Student: Which surface of the target does this nanobody cover?

Tutor: A largely helical face of an Actinomycetes peptidoglycan binding-like domain-containing protein, with exposed hydrophobic side chains bordered by loops and charged residues. The structures and binding outcomes we discuss are all computed, not measured.

Student: Here are the sequences, each numbered sequentially, without an antibody numbering scheme.

Target: MPLQSPLFVDDARLNACLVQDSAHVTQGSSGPHVAKIQLALLMIDGLAIDPAEIDAESYGASTASAVLAFKTARSILGPGQVTPDDIVGKRTVAALDAELLTKQSALDGIPQDYCGNENEAIA

Starting nanobody: QVQLQESGGGLVQAGGSLRLSCAGSGRTFSIVLDAWFRQAPGKEREFVSSIKLDNGKTVYRDSVKGRFTIARDNAANAVYLQMNSLKPEDTAVYYCAALDLIEYLFYWGQGTQVTVSS

Predicted structure:
Amino acid sequence: MPLQSPLFVDDARLNACLVQDSAHVTQGSSGPHVAKIQLALLMIDGLAIDPAEIDAESYGASTASAVLAFKTARSILGPGQVTPDDIVGKRTVAALDAELLTKQSALDGIPQDYCGNENEAIA
Amino acid sequence: QVQLQESGGGLVQAGGSLRLSCAGSGRTFSIVLDAWFRQAPGKEREFVSSIKLDNGKTVYRDSVKGRFTIARDNAANAVYLQMNSLKPEDTAVYYCAALDLIEYLFYWGQGTQVTVSS
């Protein structure tokens, strides 16, 4: 099933990660898909990621540690593993997508103008 | 629009304590995380602590765990960082930040200086 969260849905690289083992995302990776993983980890669990890695869209040590923490909390394991690794594979990207979608769906029932801008509602 | 203002910084002797405050205005329901970052001279800005708005879960950088406590006062719309057992290496400008789930960006305060003398 393709990725569905607004943050992930149109990202070709993350959708590839869902269906191709060769598309796993790991330390040393960089680009917009890494920035989206980092934002997801922050939004879902508030995990410690250094701003330098976010600004560079770079999967460094703090991103790897955050991925490991996310997977550990959810017991996300690959075949034959007894402890999680720090790699974003198909199971991890699917878990991130599902949790993002749940959080964003919870917001859809709340008016976007939280400060009470009544002009648009009266139109 | 979200505006953040830090206060409570200053000069303190090693082993001392400070409490930083972050006053926020213009917050929307789409803010999901409050956090503290810091930047020492000549270094990259680094994560210090965060608190999730939906469940109150806290996260700390390892080097401050057990010494720093992040807390939120929902009635005052404020976030605090209690810093105990301060060390010279905690010297930095401290920034509060808020993460927006809809805009996919951090809003940043202007920072408050913390100086820990030996």

What does L33S do in the binder's CDR1?

Tutor: It gives a large predicted loss. L33 rests against the target's G46, and with serine no reliable binding pose emerges. Glycine has no side chain, so leucine probably fills space over the backbone that serine leaves empty.

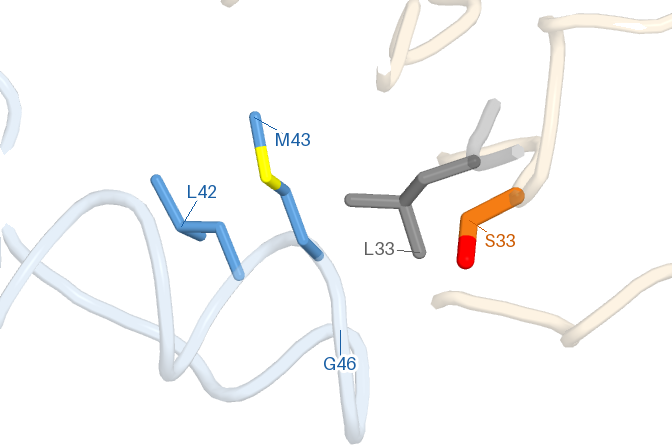
L33S near target L42, M43 and G46, with the old side chain gray, the new one orange and target residues blue, as in all the close-ups. Dashes in these pictures mark polar contacts in a single prediction; the description keeps to bonds found in a majority of the models.

Student: What about F29S, in the same loop?

Tutor: It is predicted to be tolerated, with no clear change. F29 lies against target L107, I110 and Q112, whereas serine only grazes L107. That packing seems dispensable, but removing it brings no benefit, so the starting sequence remains the working design.

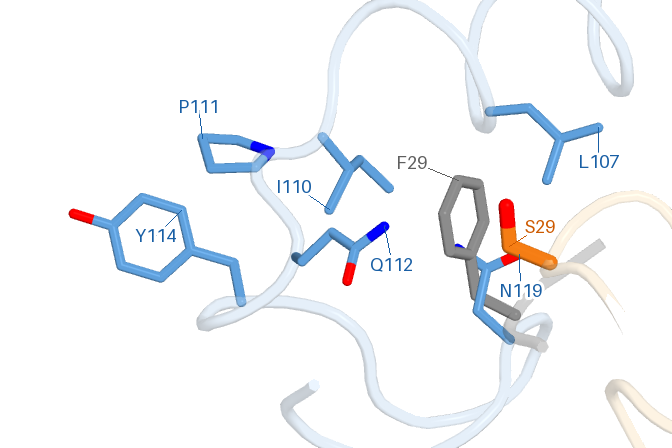
F29S with target L107, I110, P111 and Q112.

Student: And Y104V, in CDR3?

Tutor: The modelled interaction gets much weaker. The binder's Y104 contacts target L7 and M43, and the valine variant has no dependable placement. Valine is hydrophobic, but may be too short to span those residues.

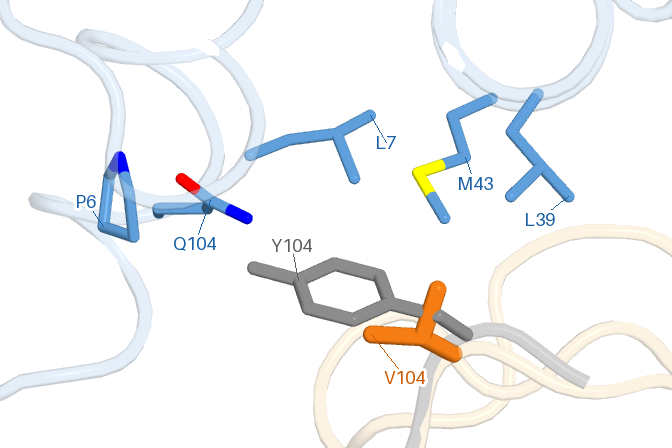
Y104V laid onto the earlier pose, with target L7, L39 and M43.

Student: How does L99Y fare?

Tutor: Predicted binding is sharply reduced. This CDR3 leucine nestles against target L42 and M43, a natural match of nonpolar side chains. Tyrosine leaves the pose uncertain, perhaps because its rigid ring and hydroxyl cannot fit there.

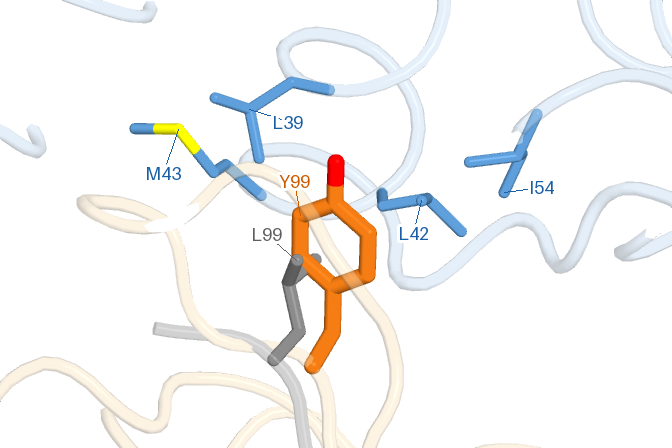
L99Y with target L39, L42 and M43.

Student: What happens with Y104F?

Tutor: It is predicted to be very damaging. Phenylalanine keeps a ring that could cover target L7 and M43, yet no convincing complex forms. Packing alone doesn't explain that. The only chemical difference is the hydroxyl, which suggests that tyrosine's polar tip matters.

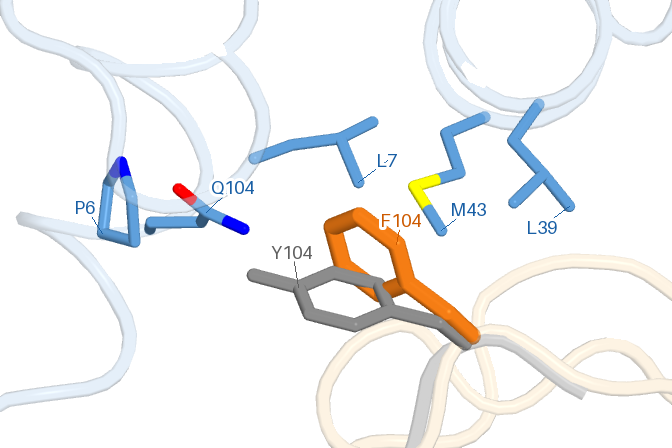
Y104F laid onto the earlier pose, with target P6, L7 and M43.

Student: And L99N?

Tutor: That is a large predicted loss, with no trustworthy pose. Asparagine is near leucine in size, but would present a polar amide to target L42 and M43. Taken with tyrosine, it suggests that this position needs both the right shape and a nonpolar surface.

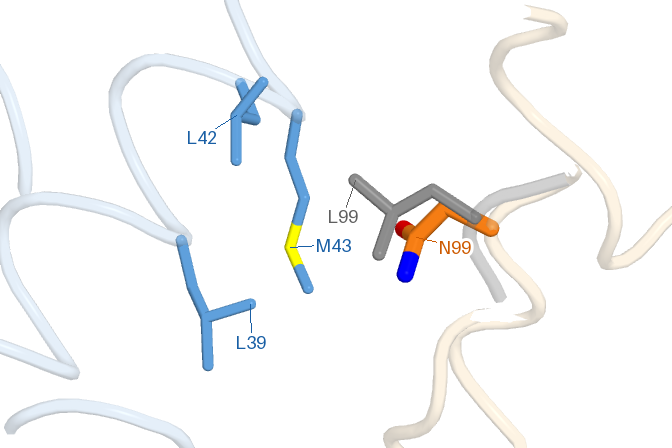
L99N laid onto the earlier pose, with target L39, L42 and M43.

Student: What does L101W do in CDR3?

Tutor: Predicted binding is essentially unchanged. L101 touches target M43, K103, Q104 and L107. Tryptophan keeps these except K103, and the binder shifts. Its K57 gains a salt bridge to target D45 and its Y104 reaches L39, while its F29 and I102 leave L107 and its V32 leaves M43. The gains and losses may cancel, and the edit is not kept.

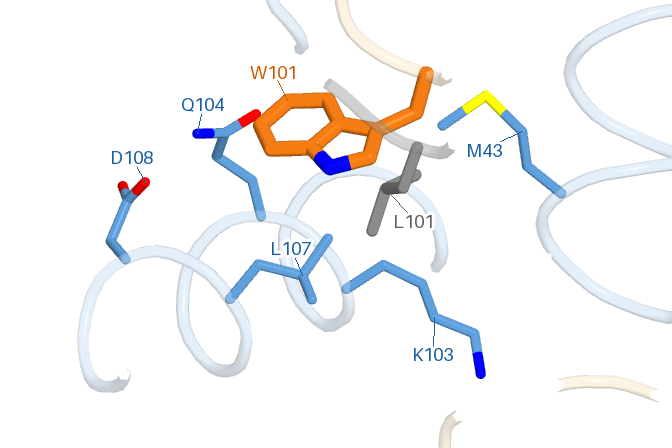
L101W with target M43, K103, Q104 and L107.

Student: What about L101T?

Tutor: The modelled interaction becomes far weaker, and the binder's placement is unclear. Threonine is shorter and more polar than leucine, so it probably cannot cover the patch between target M43 and L107.

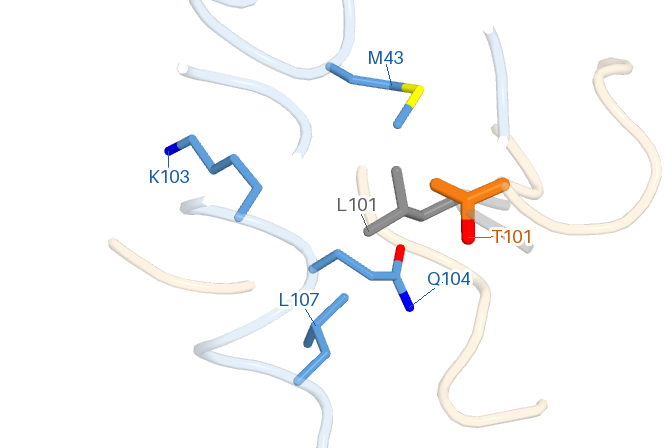
L101T with target M43, K103, Q104 and L107.

Student: And L101F?

Tutor: Predicted binding is greatly improved. Phenylalanine meets the same target residues as leucine: M43, K103, Q104 and L107. Elsewhere, the binder's F29 loses Q112 and its I102 loses L107, so the contacts alone don't explain the gain. Plausibly the flat ring fills the patch better than leucine, without the rearrangement that tryptophan brings. The L101F variant becomes the working design.

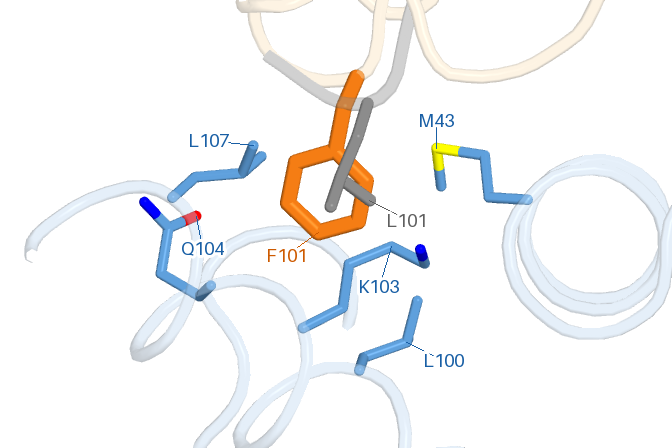
L101F with target M43, L100, K103, Q104 and L107.

Student: On that background, what does L33N do?

Tutor: It is predicted to be highly damaging. The leucine against target G46 is gone, and no pose is well supported. Asparagine restores some of the bulk that serine lacks, so size alone seems insufficient.

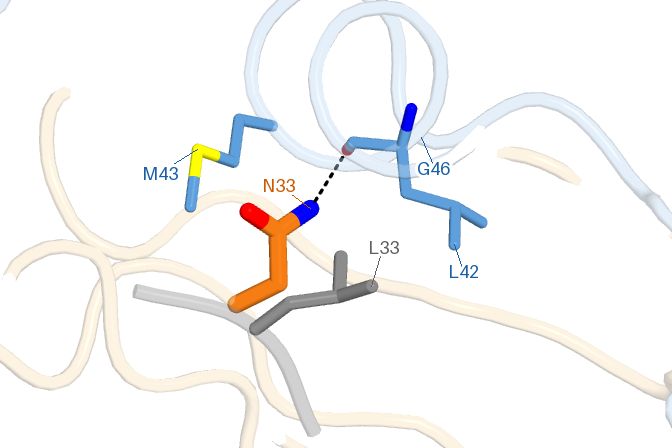
L33N with target L42, M43 and G46.

Student: What about K52W, in CDR2?

Tutor: It brings a large predicted loss. The binder's K52 hydrogen-bonds to the backbone of target I44 and lies along I44 and D45, though it also sits near the like-charged K103. Tryptophan would remove that repulsion, but yields no credible pose. Lysine's slender chain and hydrogen-bonding tip probably outweigh the cost of its charge.

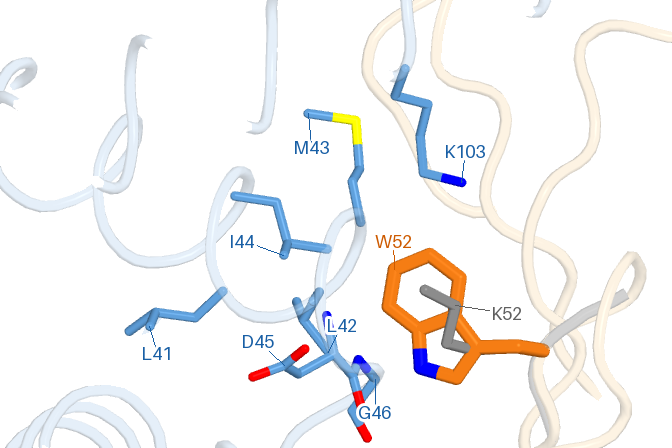
K52W laid onto the earlier pose, with target I44, D45 and K103.

Student: How does L33Y compare with the working design?

Tutor: Predicted binding is much reduced, and the pose is unresolved. Tyrosine offers plenty of surface, but its ring may be too large for the space leucine occupies beside target G46.

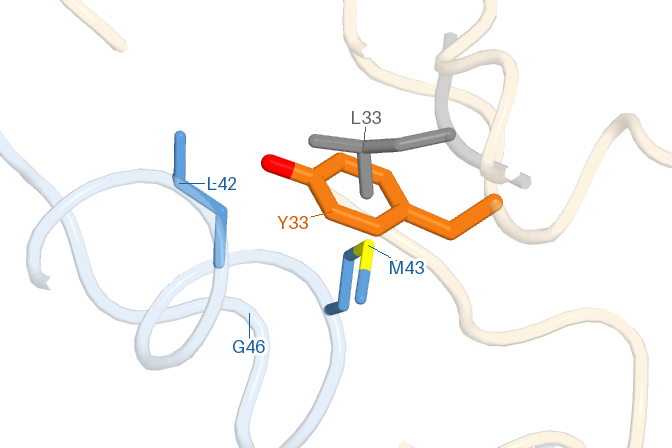
L33Y with target L42, M43 and G46.

Student: And R27K, in CDR1?

Tutor: The modelled interaction gets weaker. Neither arginine nor lysine keeps a steady contact with the target, and both are positively charged, so the interface offers no explanation. An effect on the loop's shape is possible.

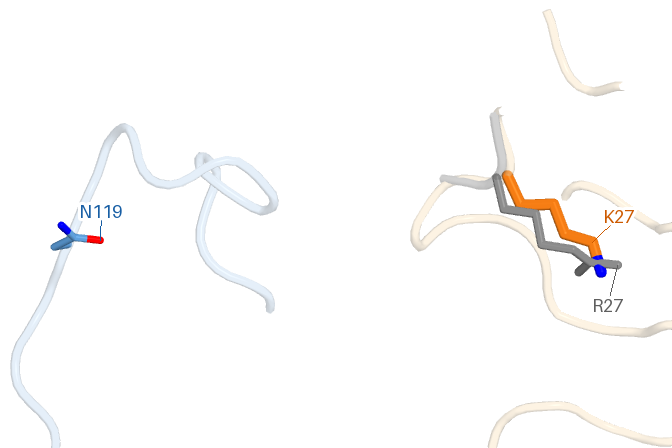
R27K with target N119.

Student: What does K57P do in CDR2?

Tutor: It gives a predicted loss. K57 only brushes target D45, and proline makes no lasting contact. The binder's K52 also loses its packing against I44 and moves away from K103. Proline restricts the backbone, so it may disturb the loop that positions K52.

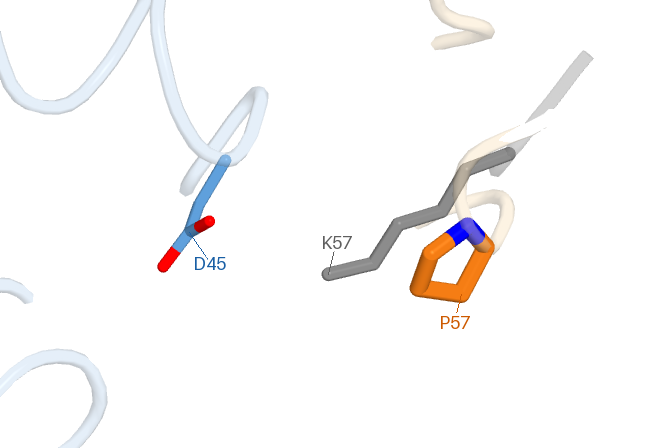
K57P with target D45.

Student: What about L33T?

Tutor: A large predicted loss follows, with no settled pose. Threonine branches close to the backbone and carries a hydroxyl, so it probably lacks leucine's nonpolar reach toward target G46.

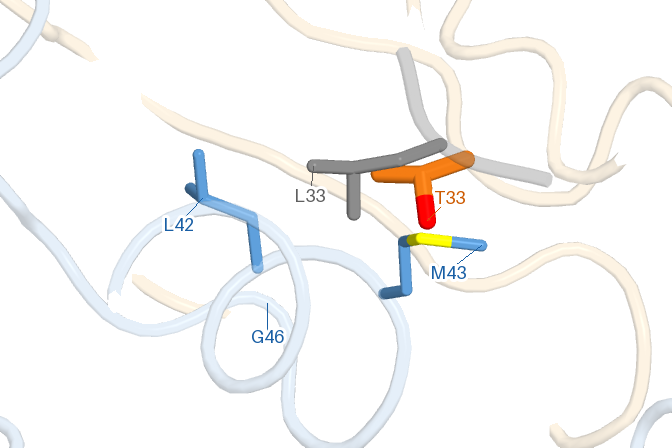
L33T with target L42, M43 and G46.

Student: And L33S, now with L101F present?

Tutor: Predicted binding is again heavily reduced, and the binder cannot be placed reliably. The phenylalanine in CDR3 apparently does not compensate for losing the leucine over target G46.

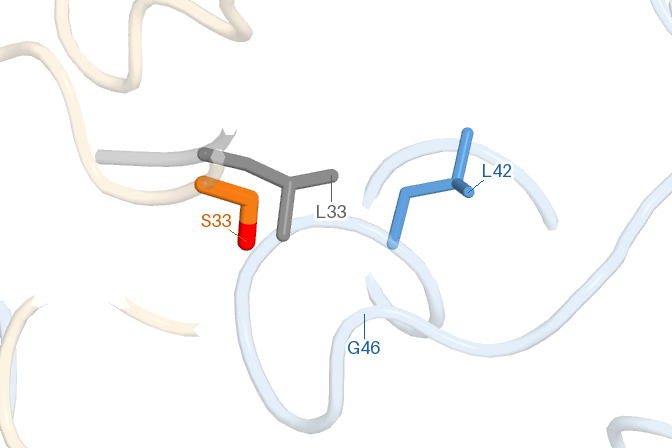
L33S with target L42 and G46.

Student: How does I102Y fare in CDR3?

Tutor: It is predicted to be strongly advantageous. In the working design, I102 only skims target Q104. Tyrosine lies against L107, hydrogen-bonds to the backbone of L107 and D108, and also bonds to the D108 side chain. The binder's L33 picks up target L42 as well. A ring with a polar tip seems well suited to this helix end, where a leucine sits beside exposed polar groups. The working design now carries L101F+I102Y.

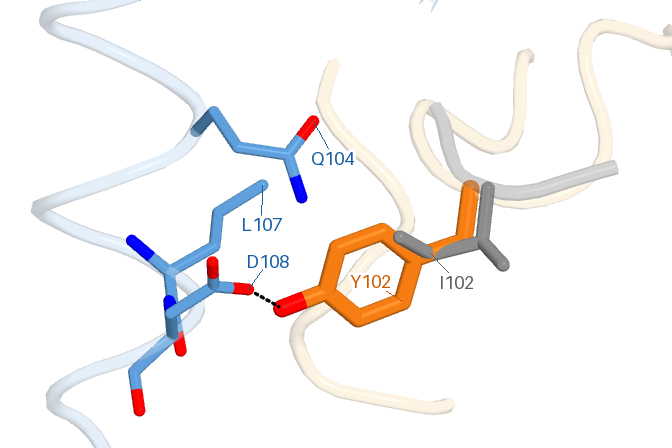
I102Y with target Q104, L107 and D108.

Student: What does Y104R do?

Tutor: The modelled interaction weakens greatly. In the working design, Y104 contacts target L7 and M43 and hydrogen-bonds to the L7 backbone, whereas arginine gives no secure pose. Arginine can donate hydrogen bonds, but would bring a charge to a hydrophobic spot. Together with valine and phenylalanine, this suggests that both the ring and the hydroxyl matter.

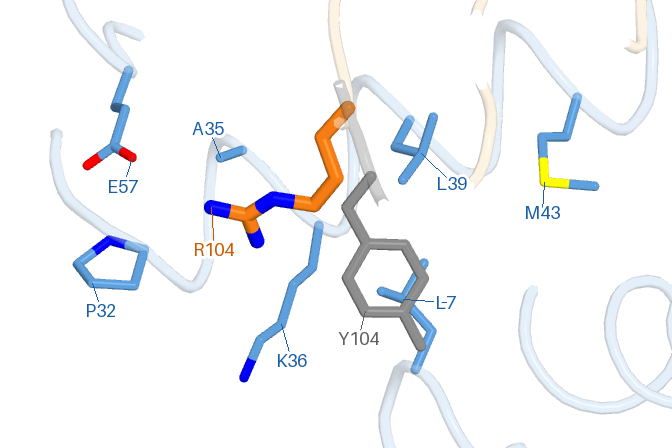
Y104R with target L7, K36, L39 and M43.

Student: Which design comes out best overall?

Tutor: L101F+I102Y, with a large predicted gain over the start and a confidently modelled interface.

Its sequence is: QVQLQESGGGLVQAGGSLRLSCAGSGRTFSIVLDAWFRQAPGKEREFVSSIKLDNGKTVYRDSVKGRFTIARDNAANAVYLQMNSLKPEDTAVYYCAALDFYEYLFYWGQGTQVTVSS

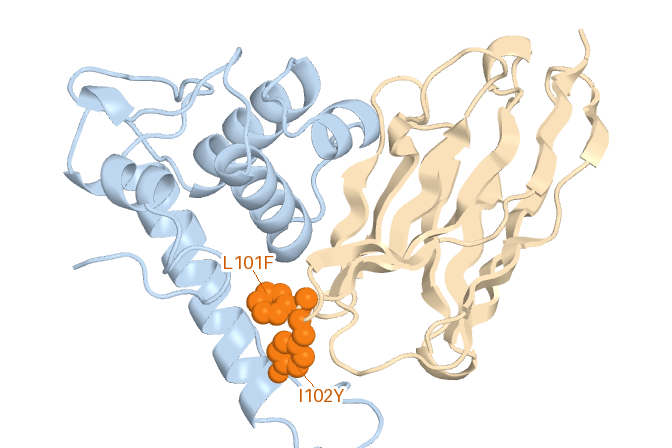
The whole final complex, with the target pale blue, the binder pale orange and the changed side chains, F101 and Y102, as orange spheres.

Student: So what does this target want from a binder?

Tutor: The predictions favor close hydrophobic packing around the target's L42, M43 and L107, with hydrogen bonds at the borders. On the binder, that means leucine at 33 against target L42 and G46, leucine at 99 against L42 and M43, and phenylalanine at 101 between M43 and L107. Tyrosines at 102 and 104 each pair packing with hydrogen bonding, toward target L107 and D108 on one side and L7 on the other. Lysine at 52 reaches the backbone of target I44.

The binder's D54 and R61 also form salt bridges with target K103 and D50, and its framework covers target L47 to A52, but no edit tests those contacts. Its F29 looks dispensable, at least in the starting design.

The predictions argue against small or polar residues in place of the central hydrophobic ones, large rings at 33, 52 or 99, and proline at 57. They also discourage assuming that a conservative edit is safe, since both Y104F and R27K reduce predicted binding.